Q: How does a small protein grip a helical surface where greasy side chains lie among charged ones, covering the former without stranding the latter? The target is a DUF309 domain-containing protein from Bacillales, and the binder is a 70-residue minibinder.

Target: MKQYPEAYLAYLLYFHAERDYFECHEVMEEFWKEHPGDERSKTYVALIQIAVGMYHIRRGNRSGAAKMLQSAAGNMDAAHLASLGLDADKLKQILSQTLTQIEHQDYVYADINLPISDMALNAWCAAECERKGLMWQGASRLLDEELTHKHTRRDRSEVISERARQQQIRKEKGGAK

Starting binder: RIKELAEKFTDEELRIIFDAFFGPDGDGDPNDEKAAAKIREKLGDKVKDLSAMELDLIAIRFLFEVDNLR

Co-folded model of the target and the binder:
């Protein structure tokens, strides 16, 4: 297998096996922070935006998701995606299709799989999932409250809830958006 | 660092950062220096040492904060 950043490999497993889009965001953000000036930085941000977009689609915030996916499409670079073992043309097509689908009032959530073109990378992901007892490219657990809720498990604390409540009063709904 | 930085802003400040990159005129480009300049004009010293890309990542994190308020 070609050598890929460990954070990117973790992103692929979170994205496709656990469907943990919040952790996708965390691992890539940490990697980006540790590699200033990386020529692929804008494409890493695009991968973050795809995961954040899927997180919000699954939660029903389709306007926020649309902003993330539109931005991701504009930020990704075909050569950088290819160097990450991804089919850039198919990924652009998947994002365009998803953006169209989420505009419909009757849209029902569907997972996407990033189009991995490096067969060795795909085989490694599948083998790593098998080793960990995970299902490579498995379906989202849509009834898993912890996975589909916001990452914050602290909003139930009365002290922490007061800070979140003040935010809610001003930010209700991220505005009407 | 981005998480820690995002935690230091008020919701109003985070909305300013988010709207610069993802509002009606924004495209979420982490190299958008016009968006960064707007943020620096409004928030001054609090953001003076942050790059456009750092500000964009803070804006992306704000979507998690918005969901926490629902």

A: Shape and chemistry have to match together. Every structure and outcome here is computed rather than measured, with effects inferred by comparing how modelled interfaces score.

Q: What does D11G+L63V do to the binder?

A: It is predicted to be tolerated, with no real gain, so the parent sequence stays. In helix 4, V63 keeps leucine's contact with target M68 and trades packing on target H56 for a backbone hydrogen bond as the pose shifts. G11, in helix 2, only grazes the target.

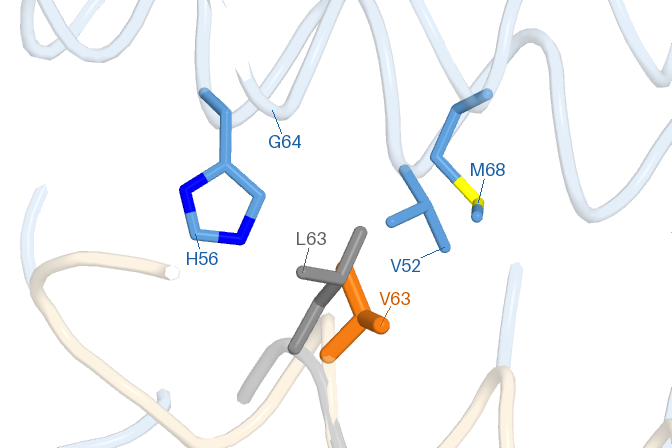
L63V is shown with the old side chain gray, the new one orange, and target V52, H56, G64 and M68 blue. The close-ups each come from a single predicted structure, whose polar contacts are dashed; the text goes by what most predictions agree on, which may be fewer bonds.

Q: And F22W?

A: This variant is far inferior by the score. Binder F22, in helix 2, rests against target M68 and makes a backbone hydrogen bond to target K67. Tryptophan yields no reliable pose, perhaps because its larger ring does not fit.

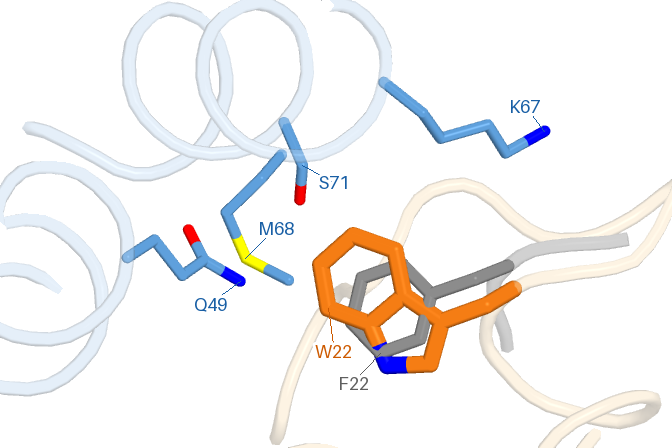
F22W is shown with target Q49, K67, M68 and S71.

Q: What about I2Q+D29W?

A: The pair is predicted to be severely damaging. In the parent sequence, I2 in helix 1 lies against target E29 and W32, while loop residue D29 forms a salt bridge with target K42. The variant cannot be placed confidently, and either edit could be responsible.

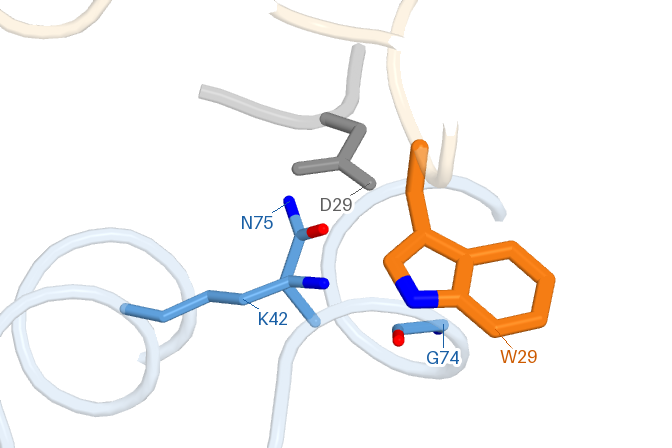
D29W is overlaid on the earlier pose beside target K42, G74 and N75.

Q: How does L63R+L69F fare?

A: It is predicted to bind more weakly. R63 still meets target M68 but gives up target H56, and the pose shifts, parting binder I60 from target V52. Loop position 69 has no stable contact before or after.

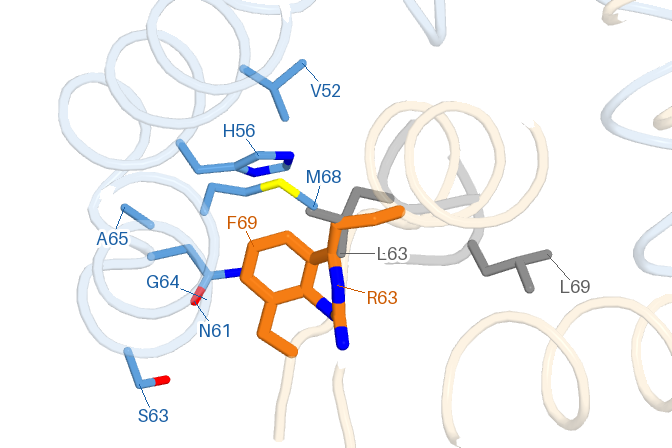
L63R+L69F appears with target V52, H56, G64 and M68.

Q: What happens with R70N?

A: It is predicted to be advantageous and joins the parent sequence. The binder's terminal arginine only brushes target R59 and N61, and asparagine makes no lasting contact. Removing a positive charge near target R59 may help, though no new contact explains the gain.

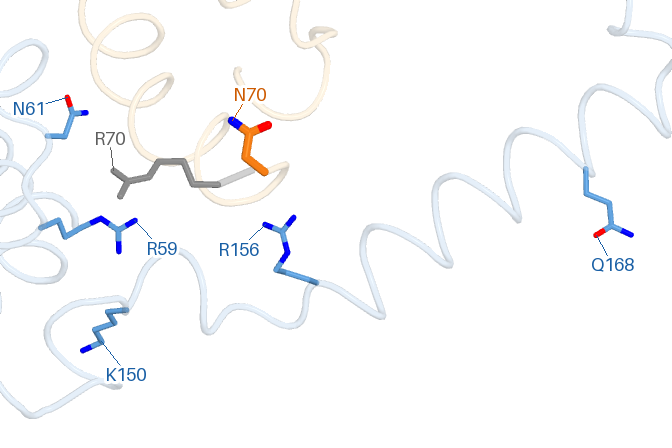
R70N is drawn with target residues including R59 and N61.

Q: And I60S+R61T?

A: Predicted binding is much weaker, with no dependable pose. These helix 4 neighbours do different jobs: I60 nestles against target Q49, V52 and M68, while R61 lies on target H25 and forms salt bridges with target E26 and E29. Short, neutral hydroxyl side chains probably replace neither, although their effects are not separated.

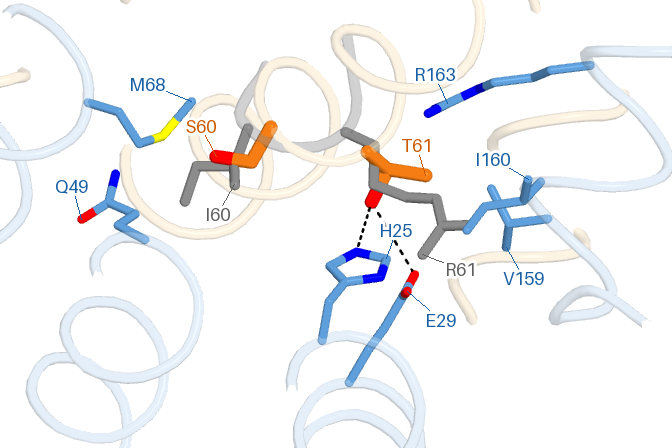
I60S+R61T is shown with target H25, E29, Q49 and M68.

Q: What does K3E+P30Q do?

A: By the score, it is far inferior. In helix 1, position 3 swaps one like-charged neighbour, target R154, for another, target E26. In the loop, Q30 loses proline's packing against target K42 and V45, and the binder shifts.

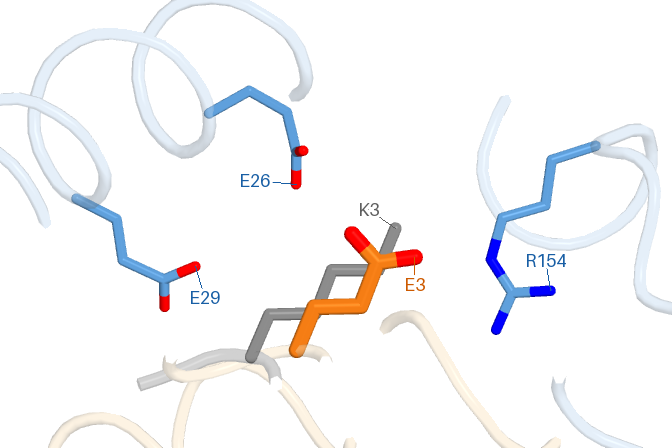
K3E appears with target E26, E29 and R154.

Q: And P30Q alone?

A: It is predicted to be severely damaging even without K3E. The proline's contacts vanish, the pose moves, and binder D27 and G28 lose backbone hydrogen bonds to target S71, Q49 and N75. Proline's rigid ring plausibly holds this loop in its bonding shape.

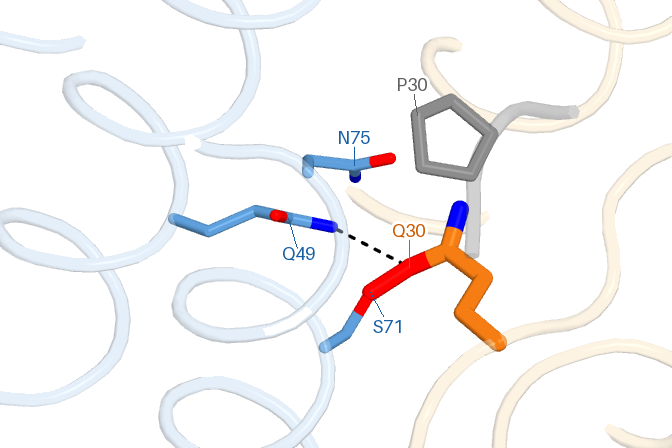
P30Q is shown with target Q49, S71 and N75, the old binder overlaid on the new pose.

Q: What about F18T+F22L?

A: This variant is predicted to bind far more weakly. Binder F18 only skims target M68, whereas binder F22 engages both K67 and M68 of the target. Neither replacement keeps a steady contact, and the pose shifts. Helix 2 may need an aromatic ring at 22, but F18T could contribute.

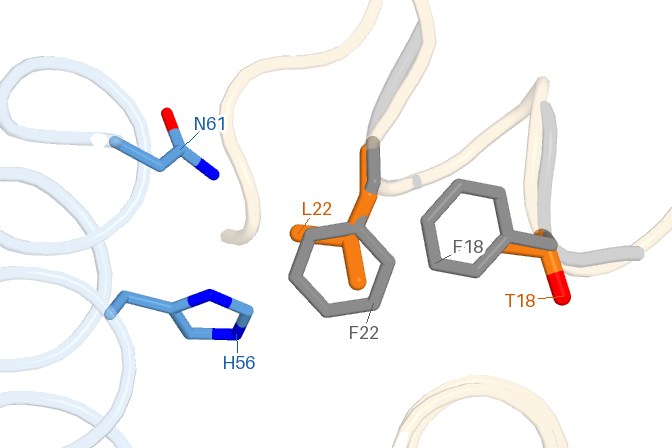
F18T+F22L is shown with target H56 and N61, the old binder overlaid on the new pose.

Q: How does L69F fare alone?

A: It is predicted to be tolerated, without benefit, and is not carried forward. F69 now reaches target H56 and G64, so added contact need not mean improvement. This suggests L63R caused the earlier pair's decline, although the parent sequence has since acquired R70N.

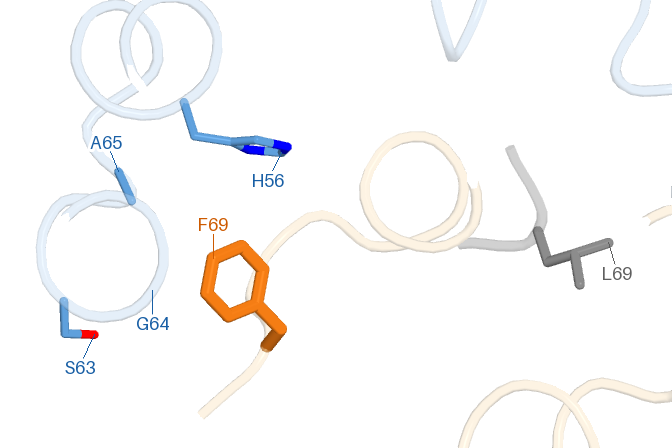
L69F is shown with target H56, S63, G64 and A65, the old binder overlaid on the new pose.

Q: And G28Y+L63Q?

A: The combination is far inferior by the score and has no trustworthy pose. Binder G28 makes backbone hydrogen bonds to target Q49 and N75, and L63 sits against target H56 and M68. Tyrosine might distort a turn suited to glycine, but the two edits' effects cannot be disentangled.

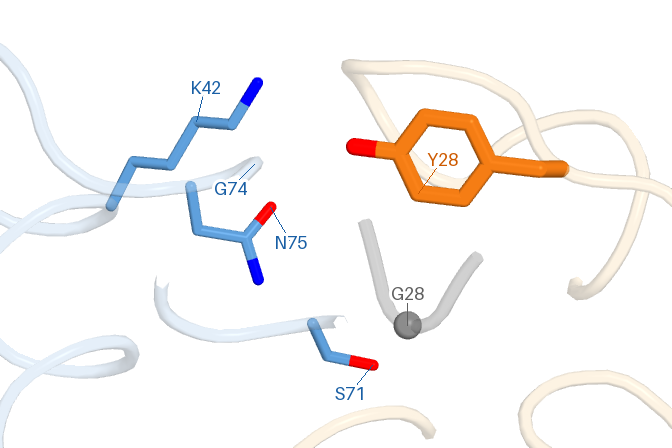
G28Y is overlaid on the earlier pose beside target K42, S71, G74 and N75.

Q: What does L63S+F64L do?

A: It is predicted to bind much more tightly and becomes the parent sequence. S63 exchanges packing against target H56 and M68 for backbone and side-chain hydrogen bonds to that histidine. L64 keeps phenylalanine's contacts with target F22, H25, V52 and Y55, drops target H151, and adds a backbone hydrogen bond to target Y55. Smaller side chains may let helix 4 settle into better bonding geometry.

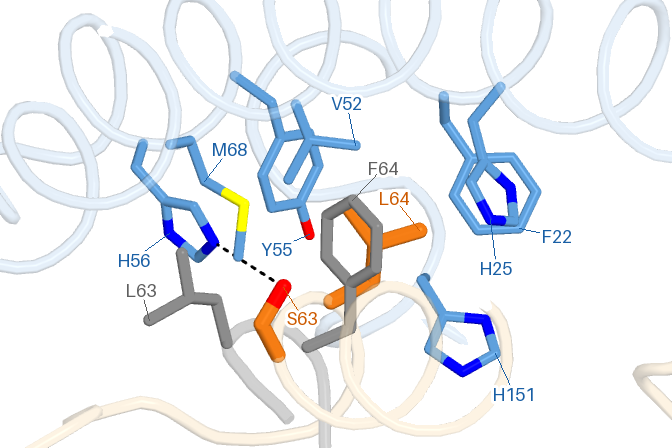
L63S+F64L appears with target F22, H25, V52, Y55, H56, M68 and H151.

Q: What about the reversal L64F?

A: It is inferior by the score, so leucine stays. Phenylalanine regains target H151 but loses the backbone bond to target Y55, and binder R1, I2 and D27 also lose contacts. Leucine therefore contributes in its own right, at least alongside binder S63.

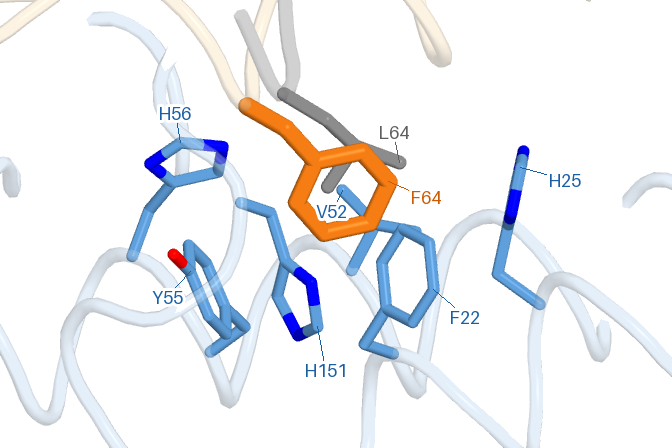
L64F is drawn with target F22, H25, V52, Y55, H56 and H151.

Q: And F18M+F22Y?

A: This variant is superior by the score, and both edits enter the parent sequence. Y22 lies against target K67 and M68 and hydrogen-bonds to target Q49, while M18 has no persistent contact. Binder G26 and D67 gain backbone bonds to target K67 and N61, respectively. Keeping the ring while adding a hydroxyl is a plausible explanation, but no variant isolates it.

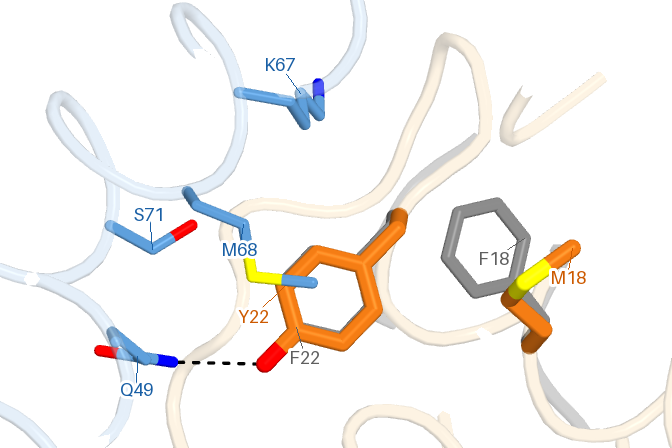
F18M+F22Y is shown with target Q49, K67, M68 and S71.

Q: How does L64N+L69E fare?

A: It is predicted to be highly damaging, leaving no credible pose. L64 occupies the largely aromatic patch around target F22 and Y55, and L69 now touches target G64. Burying polar asparagine in that patch is probably costly, though the glutamate may also matter.

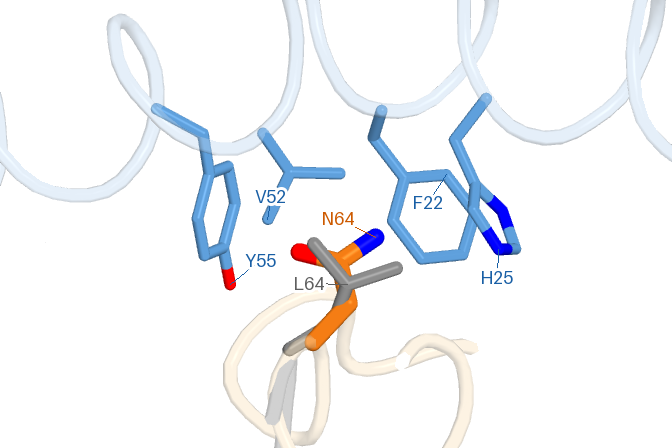
L64N is overlaid on the earlier pose beside target F22, H25, V52 and Y55.

Q: What happens with G28E?

A: Weaker binding is predicted, so glycine stays. E28 loses the backbone bonds to target Q49 and N75 and merely grazes target Q70. Binder G26 and D27 lose theirs too, and new contacts elsewhere, including binder D56 with target Q49, do not compensate. The loop seems to need glycine's small size or flexibility.

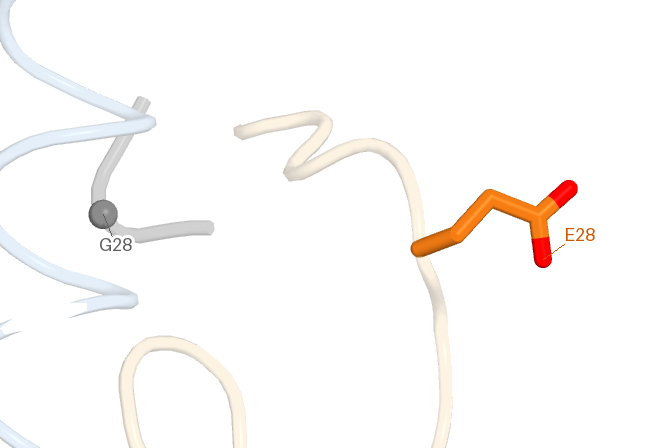
G28E is shown with the old binder overlaid on the new pose and no target residue near enough to draw.

Q: Which design ranks highest overall?

A: The one carrying F18M+F22Y+L63S+F64L+R70N, which has a confidently modelled interface and is predicted to bind far more tightly than the start.

Final binder: RIKELAEKFTDEELRIIMDAFYGPDGDGDPNDEKAAAKIREKLGDKVKDLSAMELDLIAIRFSLEVDNLN

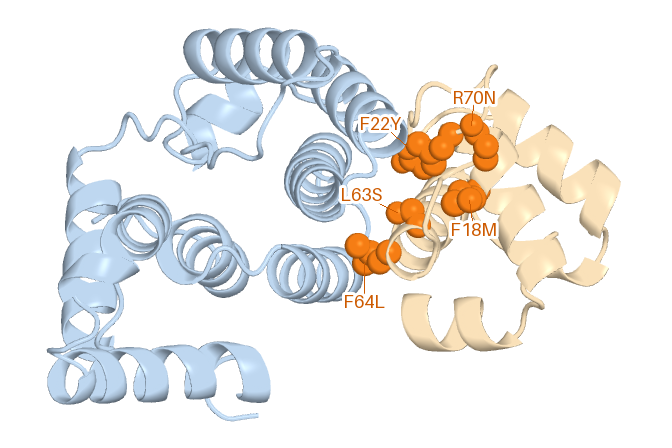
The whole final complex shows the target pale blue, the binder pale orange, and side chains differing from the start as orange spheres.

Q: What does this target want from a binder?

A: Along binder helix 4, the predictions favor hydrophobic I60 and L64 against the patch around target V52, positive R61 facing target E26 and E29, and small, hydrogen-bonding S63 beside target H56. Binder I2, M53 and L57 cover target W32. At binder position 22 they favor a single aromatic ring, with tyrosine reaching target Q49, and in the following loop, G28 and P30 flanking acidic D29. Several of these preferences rest only on paired edits or modelled contacts.

In the binder, the predictions disfavor tryptophan at 22, larger residues at 28, glutamine at 30, phenylalanine at 64 and arginine at 70. Less certainly, they argue against long polar side chains at 63 and polar replacements at 60 or 64.